# Shaping an antibody against PduM

The target is the microcompartment protein PduM from Enterobacteriaceae: MNGERLQHVIEEVISRLQQRAQSSATLSVRQLREANLRFLLCQYSTLRILQVDLPLLEQIARRDSSDNTAAIIHEALAWGACIQLSVQHQLLSALPVTRLARLPLAFCDERGQPVILHPARLLSYADVARLRGETLVLSRRCVVTALAHDAASSRHIQLITQE

The starting binder is an antibody Fv: VH: QVQLVQSGAEVKKPGASVKVSCKAFGYTFTDYFTHWVRQAPGQGLEWVGWISPSRGGTNYAQKFQGRVTMTRDTSISTAYMELSRLRSDDTAVYYCARKGIRRKTFRYEEYWGQGTMVTVSS VL: DIQMTQSPSSVSASVGDRVTIACRASQSTITQVNWYQQRPGKAPQLLIYALTFRRSGVPSRFSGSGSGTDFTLTINSLQPEDFATYYCQQQVGGRRTFGGGTKLEIK

Predicted starting complex, target first:
């Protein structure tokens, strides 16, 4: 293989990896259970899972390998996939924030609005200052400083407390 | 702000080639693929392909394989689409578009050029 | 390439009506399905991506749904600015296929 042919092959491989890196698959929980995960992750670096309910979120948070879907999600994370879970807005106040926040998962609501989990017991101005327009789900008994509250209002950040 | 500006209208004879340019503004050109889409008068949209601006890799729709060539010049943030052996049914508006996921929010975004009319007639 | 069949090809409706536009893929795949609005003489504009996610600034009267091979765009309470042509698009492995389009006209 001469240098020009080798360079062309290398550039094609890199371009396909770059395409994968900008590609996402969107699937229901059922589609995830039925998918060939290895094949899926060869084509897509990002998985969006729609309509994830509280029972599944609890299983993911426990790292319970007895649940097939939670096991698939943890396997995908182990392979380095970027995973975004879509959760109905009305369910956000019931999330197991502290446990889910330990996992390298992203969250959004049913409209695709980003959701950030805040597991700490304090929300300060610095925590809010780098955000814009996100929804922030606080841990149970999280204390919100007056400066953080004012910053969230001015930046149109919705704060959701645990029930 | 993100903007894509395309070259002007072209009139070509059957059998000729046409090369349409698409200059990018307001973003790092090499971070996003440039896509090409065409639309014949009164017809629907057809995806032509994409080019990786950083490395030049391409992917073409099966219909255009063998007739389309996409290139880019990263020094001037410009993508090109060349279509050869033109036929009258290649008469269409050709659009370029930047498409991709915004990393911080996982939001998908698209920005389209204004379109370039290519007319193929005898 | 996967074929996308879009129906109806045109629909006539009044302001305030509910309109549903359908797309069917030729085979079931795990994919990203987008919906576009195109006004005469303009480039297409993304409305819905990832099956159901509205682009920022798109009114809530637009909604996307579907799975497998069958996908829909629904417009609730049609407004005067909604009269346009609508396209679905499927993405599989970096490749894209558009539906044939649906022209939405004032009755």
């Amino acid at each position: 293989m001469n240098g020009e042919r080798l360079q062309h092959v290398i550039e094609e491989v890199i371009s396909r990896l770059q395409q994968r890196a900008q590609s996402s698959a969107t699937l229901s929980v059922r589609q995830l259970r039925e998918a060939n995960l290895r094949f899926l992750l060869c084509q897509y670096s990002t998985l969006r899972i729609l309509q994830v309910d509280l029972p599944l979120l609890e299983q993911i948070a426990r790292r319970d390998s007895s649940d097939n879907t939670a096991a698939i999600i943890h396997e995908a994370l182990a392979w380095g996939a970027c995973i975004q879970l879509s959760v109905q807005h009305q369910l956000l106040s019931a999330l197991p924030v502290t446990r889910l926040a330990r996992l390298p998962l992203a969250f959004c609501d049913e409209r695709g609005q980003p959701v950030i989990l805040h597991p700490a017991r304090l929300l300060s101005y610095a925590d809010v200052a780098r955000l814009r327009g996100e929804t922030l789900v606080l841990s149970r008994r999280c204390v919100v400083t007056a400066l953080a509250h004012d910053a969230a209002s001015s930046r149109h950040i919705q704060l959701i407390t645990q029930e | 702000q993100v903007q894509l500006v395309q070259s002007g209208a072209e009139v070509k004879k059957p059998g000729a080639s046409v090369k349409v340019s698409c200059k990018a503004f307001g973003y790092t050109f090499t971070d996003y693929f440039t896509h090409w889409v065409r639309q014949a008068p009164g017809q629907g949209l057809e995806w032509v392909g994409w080019i990786s601006p950083s490395r030049g890799g391409t992917n073409y729709a099966q219909k255009f394989q063998g007739r389309v060539t996409m290139t880019r010049d990263t020094s001037i943030s410009t993508a090109y689409m060349e279509l050869s052996r033109l036929r009258s049914d290649d008469t269409a508006v050709y659009y370029c578009a930047r498409k991709g996921i915004r990393r911080k929010t996982f939001r998908y975004e698209e920005y389209w050029g204004q379109g370039t009319m290519v007319t193929v007639s005898s | 390439d996967i074929q996308m069949t879009q129906s109806p090809s045109s629909v006539s409706a009044s302001v305030g009506d509910r309109v549903t536009i359908a797309c069917r893929a030729s085979q079931s795949t795990i994919t990203q399905v987008n919906w576009y609005q195109q006004r005469p003489g303009k480039a297409p504009q993304l409305l819905i991506y990832a099956l159901t996610f509205r682009r920022s600034g798109v009114p809530s009267r637009f909604s996307g749904s579907g799975s497998g091979t069958d996908f829909t765009l629904t417009i609730n309470s049609l407004q005067p600015e909604d009269f346009a042509t609508y396209y679905c698009q499927q993405q599989v492995g970096g490749r894209r296929t558009f539906g044939g389009g649906t022209k939405l006209e004032i009755k």

The site spans a target helix carrying Q18, Q19 and Q22, strands carrying S24, T26 and R48, and a loop around R111. VH CDR-H1 and CDR-H2 face the helix, while CDR-H3 and the VL loops cover the strands and nearby loops.

Numbering is sequential along each chain, and residues without a VH or VL label are the target's. All structures and binding outcomes here are computed rather than measured. Each round mutates the best design so far, called the parent.

## CDR-L2 and the helix-facing loops

Problem 1: Does the VL F53Q variant bind less well than the parent?

Solution: Yes, it is predicted to bind less well. VL F53, in CDR-L2, lies against target R48, L50, C108, R111 and G112. With glutamine, no reliable pose emerges, suggesting that a flexible amide cannot replace the broad ring. The parent stays.

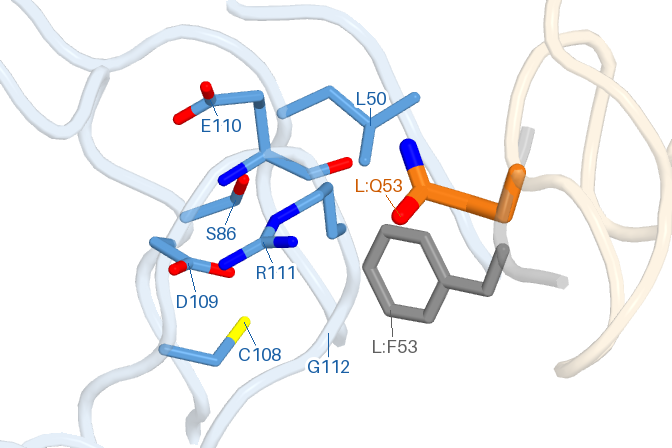
VL F53Q near target L50, C108 and R111, with the old side chain gray, the new one orange and target residues blue. Only one of the repeated predictions is pictured each time, with dashes for its possible hydrogen bonds; only those that persist from model to model count as bonds in the text.

Problem 2: True or false: VH G57K with VL A50L and L51T would outperform the parent?

Solution: False, it is expected to underperform. The VH G57 backbone hydrogen-bonds to target S15, VL A50 grazes T26 and R48, and VL L51 rests on T26. Larger replacements for glycine and alanine might crowd the interface, but the pose is too uncertain to tell. All are dropped.

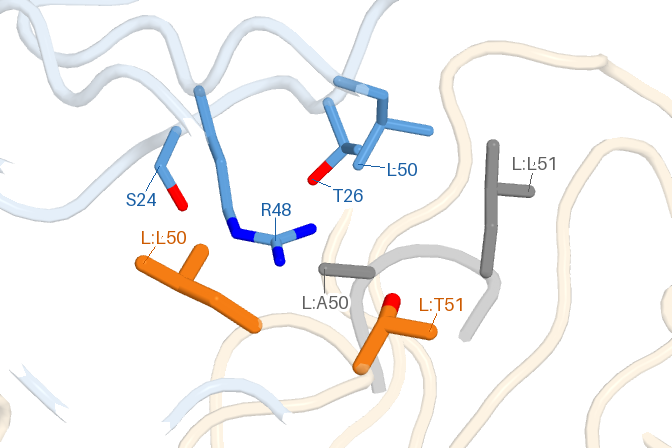
VL A50L and L51T near target S24, T26, R48 and L50.

Problem 3: Do VH D31S and F33Y with VL T29I reduce affinity?

Solution: Yes, predicted affinity decreases. In CDR-H1, the VH D31 backbone bonds to target Q22, and VH F33 covers Q18, Q19 and Q22. VL T29 has no stable partner. The variant cannot be placed confidently, leaving the cause unresolved and the parent unchanged.

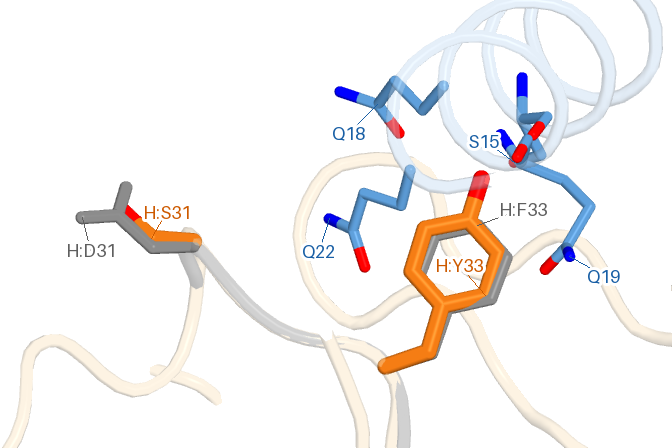
VH F33Y and D31S, overlaid on the parent's pose, near target Q18, Q19 and Q22.

## CDR-L1 and CDR-H2

Problem 4: Do VL T31N and Q32D make a better or a worse binder?

Solution: A far better one, by prediction. Where VL T31 only brushes target T26, asparagine packs against it and hydrogen-bonds to Q31. VL Q32D trades a hydrogen bond to S24 for light contact with S24 and T26. VL I30 gains packing on Y44, while VL L51 leaves T26. The amide's extra reach may help, though neither mutation is tested alone. Both carry forward.

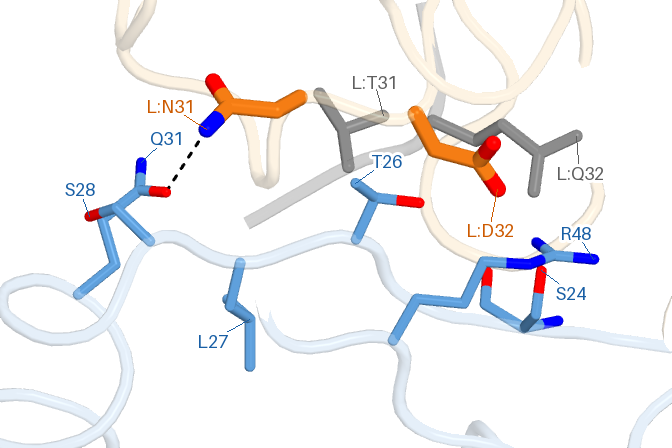
VL Q32D and T31N near target S24, T26 and Q31.

Problem 5: With VH S54H, would the binder hold on more firmly?

Solution: No, about as firmly in the model. In this parent, the CDR-H2 serine has no steady contact, and histidine finds none either. VH F106 loses its backbone bond to target R48 at no evident cost. Serine stays.

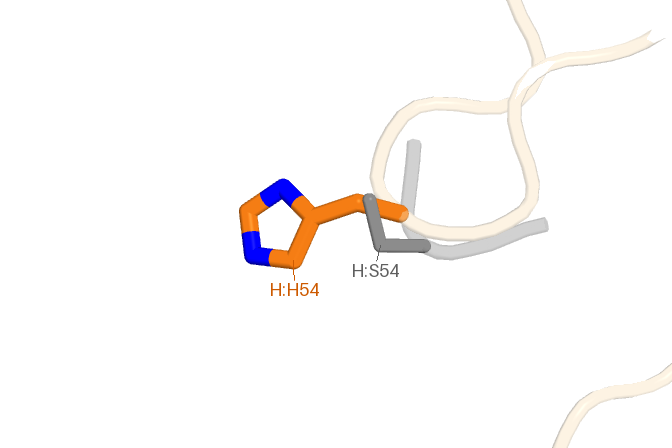
VH S54H, with the parent overlaid on the new pose and no target residue close enough to draw.

## The CDR3 loops and their VL neighbours

Problem 6: Do VH F106K and VL F53E damage binding?

Solution: They do; predicted binding suffers badly. VH F106, in CDR-H3, packs against target T46, C82, Q84 and A106, while VL F53 covers the patch around L50. Burying charges in place of these rings is probably costly. No dependable pose remains, and both are discarded.

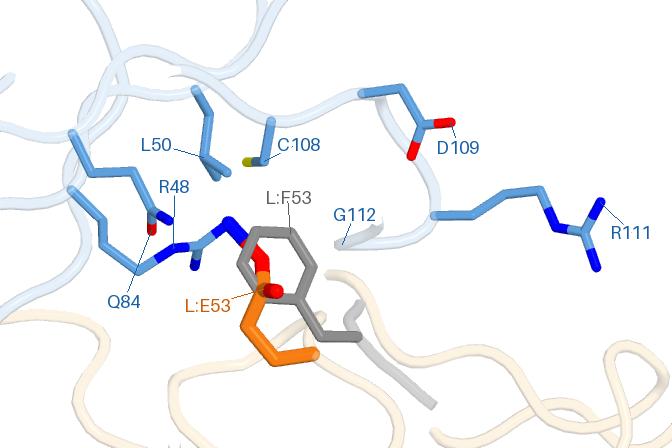
VL F53E near target R48, L50 and R111.

Problem 7: Does VH R103W with VL D32Q and G93Y bind less well than the parent?

Solution: Yes, far less well in the prediction. VH R103 has no consistent contact, VL D32 skims target S24 and T26, and VL G93 skims Y44. The added bulk may not fit, but without a trustworthy pose the contacts cannot explain the drop. The parent stands.

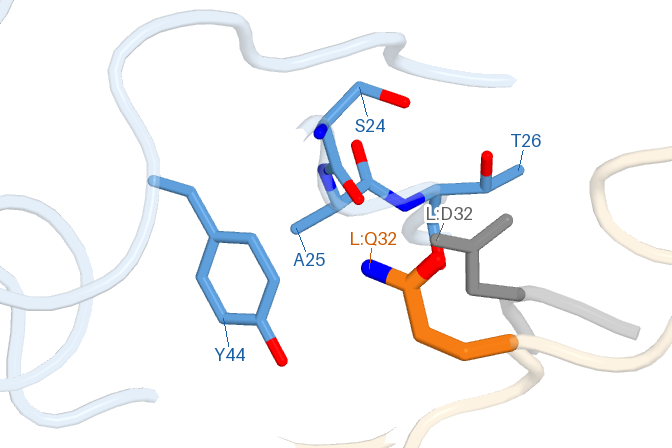
VL D32Q, overlaid on the parent's pose, near target S24, T26 and Y44.

Problem 8: True or false: VH R55K with VL I30H and D32Y would outperform the parent?

Solution: False, it is predicted to fall far behind. VH R55 leans on target I14, and VL I30 nestles against A25, L27 and Y44. Polar histidine may suit that greasy patch poorly, and tyrosine at VL 32 may crowd the strand. The pose is unresolved, and nothing is kept.

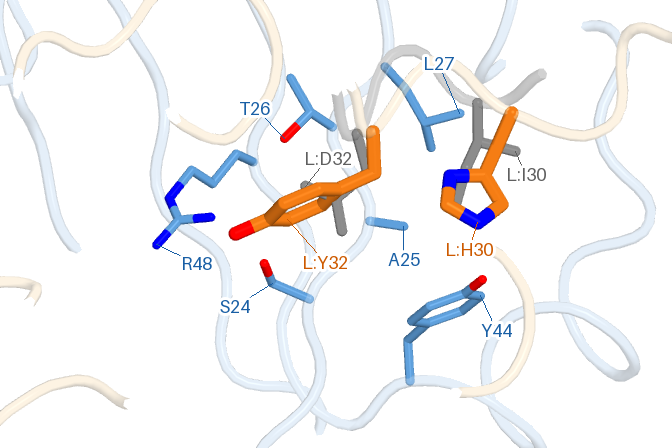
VL D32Y and I30H, overlaid on the parent's pose, near target A25, L27 and Y44.

Problem 9: Do VL F53L and V92M reduce affinity?

Solution: Yes, computed affinity falls sharply. VL V92 only grazes target Y44, whereas VL F53 packs extensively. Leucine is hydrophobic but lacks a flat face, which may matter, although the paired mutations and uncertain pose prevent assigning blame. Both are dropped.

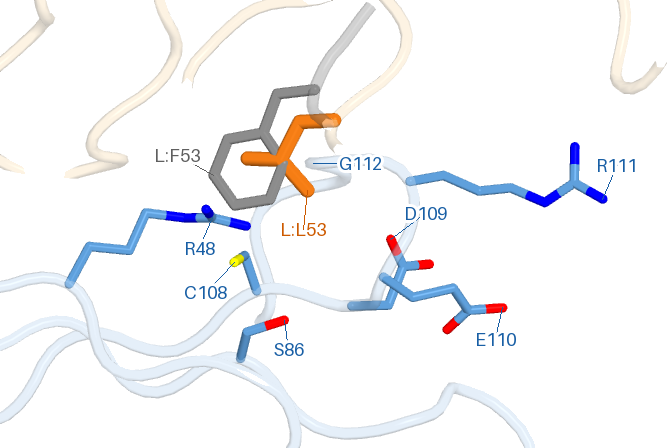
VL F53L near target R48, C108 and R111.

Problem 10: Do VH S54D and R103L with VL F53S make a better or a worse binder?

Solution: A far worse one, as modelled. Neither VH residue steadily touches the target in the parent, so suspicion falls on small serine failing to fill the space of VL F53. No convincing pose is available to confirm this, and the parent stays.

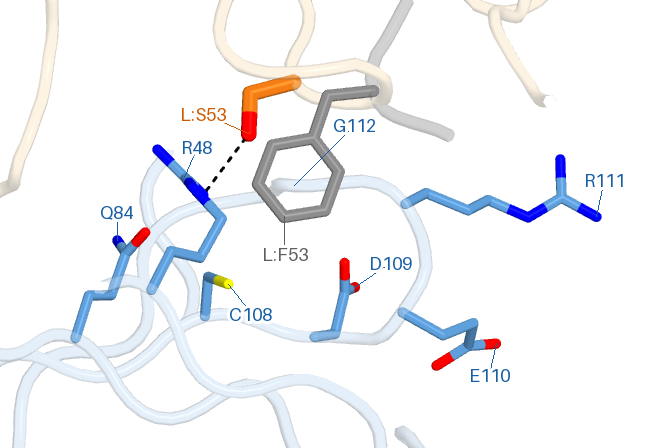
VL F53S near target R48, C108 and G112.

Problem 11: With VH I101L, would the binder hold on more firmly?

Solution: No, the predicted grip is about the same. This CDR-H3 isoleucine brushes target S24 and R48, while leucine packs against T46. VH N59 and the VL G93 backbone gain hydrogen bonds to Q19, but VH F106 loses its bond to R48. These shifts may cancel out. Isoleucine stays.

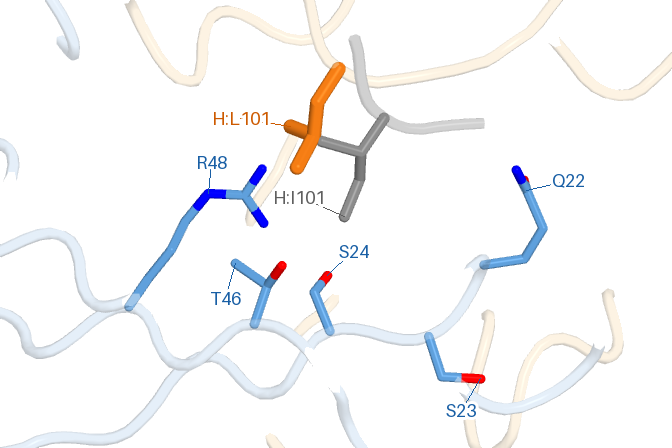
VH I101L near target S24, T46 and R48.

Problem 12: Do VH R103L and VL D32T damage binding?

Solution: They do; modelled binding suffers greatly. VH R103 lacks a steady partner and VL D32 only skims the strand, yet the variant has no reliable pose. Such sparse contacts do not explain the loss. Neither mutation is kept.

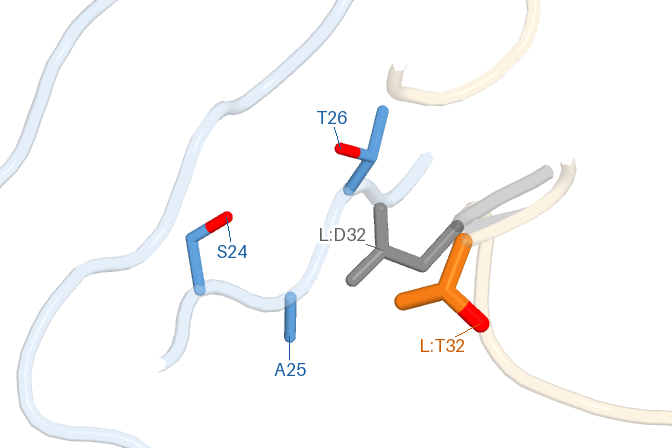
VL D32T, overlaid on the parent's pose, near target S24, A25 and T26.

Problem 13: Does VH I101T with VL D32L bind less well than the parent?

Solution: Yes, it is expected to bind far less well. Both original residues lightly touch target S24, and the variant's placement is uncertain. Leucine's side chain cannot hydrogen-bond to this polar strand, a plausible handicap, though VH I101T may contribute. The parent remains.

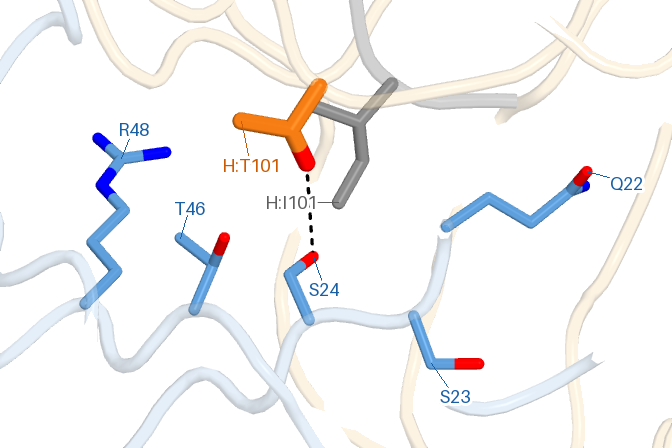
VH I101T near target S24, T46 and R48.

Problem 14: True or false: VL G94N would outperform the parent?

Solution: True, by a wide predicted margin. The CDR-L3 glycine hardly reaches target Q19, whereas asparagine hydrogen-bonds to the Q19 backbone and to S23. CDR-L1 also engages more closely: VL N31 pairs backbone to backbone with T26, and VL D32 packs against A25 and bonds to the T26 backbone. VH R107 leaves P114. The new amide seems to anchor the junction of helix and strand, and this variant becomes the parent.

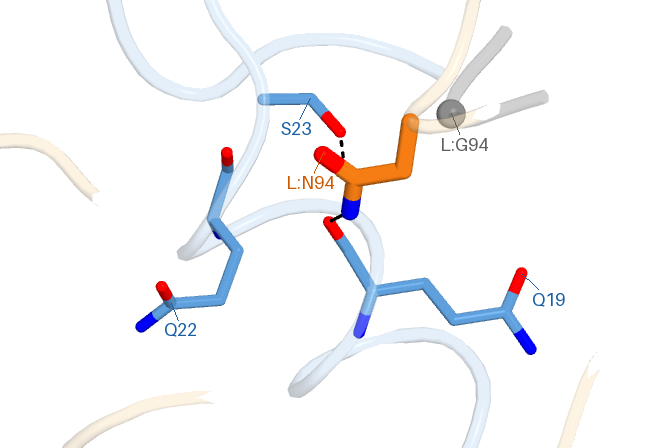
VL G94N near target Q19, Q22 and S23.

## From the R111 loop to the helix

Problem 15: Does VL F53M reduce affinity?

Solution: Yes, predicted affinity drops steeply. Of the ring's packing partners, methionine keeps only target G112. VL T52 also loses its bond to the E110 backbone, and VL R54 its backbone bond and packing with R111. The rigid ring apparently braces CDR-L2 against this loop. Phenylalanine stays.

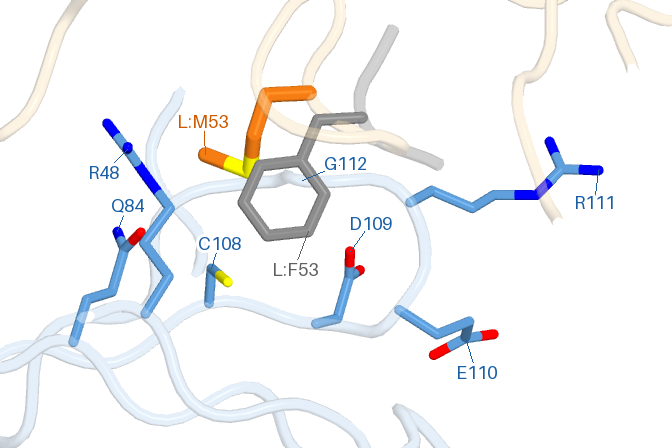
VL F53M near target E110, R111 and G112.

Problem 16: Do VH F33T with VL D32N and R54L make a better or a worse binder?

Solution: A better one, by prediction. VH F33T replaces packing on target Q19 and Q22 with hydrogen bonds, which suit these glutamines. VL D32N gives up this parent's salt bridge to R48, but keeps bonding to T26 and reaches the S24 backbone. VL R54L preserves packing and backbone bonding with R111 while removing a positive charge beside it, probably easing repulsion.

Elsewhere, the framework backbones of VL S60 and VL F62 gain bonds to R111, VL A50 shifts from R48 to T26, and VL N94 loses its bonds to Q19 and S23. No single mutation can claim the gain, and all carry forward.

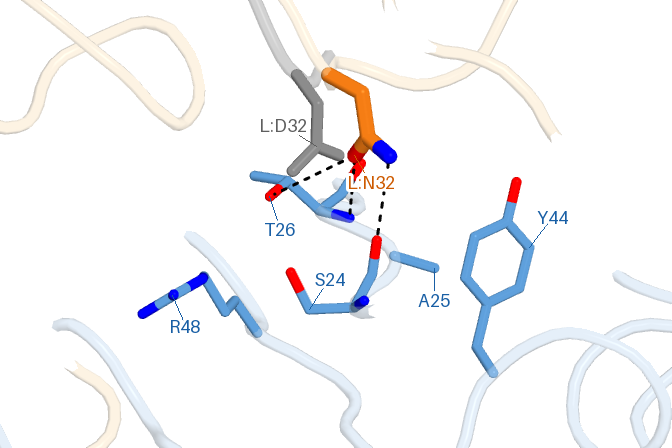
VL D32N near target S24, T26 and R48.

## What PduM wants from a binder

The best design, predicted to bind far better than the start, combines VH F33T with VL T31N, Q32N, R54L and G94N: VH: QVQLVQSGAEVKKPGASVKVSCKAFGYTFTDYTTHWVRQAPGQGLEWVGWISPSRGGTNYAQKFQGRVTMTRDTSISTAYMELSRLRSDDTAVYYCARKGIRRKTFRYEEYWGQGTMVTVSS VL: DIQMTQSPSSVSASVGDRVTIACRASQSTINNVNWYQQRPGKAPQLLIYALTFLRSGVPSRFSGSGSGTDFTLTINSLQPEDFATYYCQQQVGNRRTFGGGTKLEIK

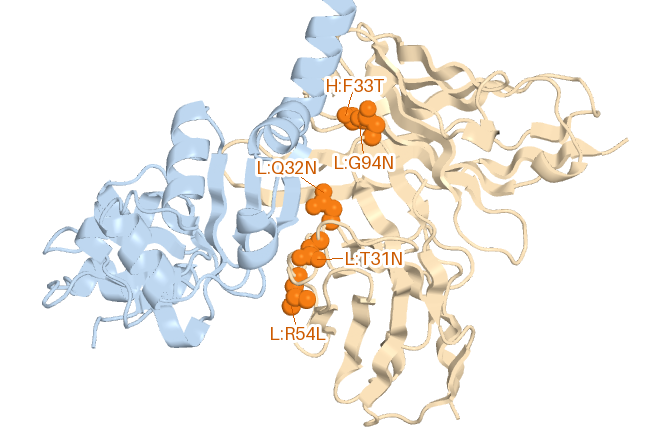
The whole final complex, with the target pale blue, the binder pale orange and side chains that differ from the start as orange spheres.

The predictions favor phenylalanine at VL 53, against target L50, C108 and the R111 loop. VH F106 and VL I30 supply further hydrophobic packing, though neither is tested alone.

They also favor compact hydrogen-bonding side chains: asparagine at VL 31 and asparagine or aspartate at VL 32 along the S24–T26 strand, with threonine at VH 33 facing the helix. These preferences, like uncharged leucine at VL 54 beside R111, come from combined mutations. Asparagine at VL 94 helps on its own, although its hydrogen bonds do not persist in the final model.

The predictions argue against replacing the VL 53 ring, even with another hydrophobic side chain such as methionine. More tentatively, they disfavor charge at VH 106 and glutamine, tyrosine, threonine or leucine at VL 32.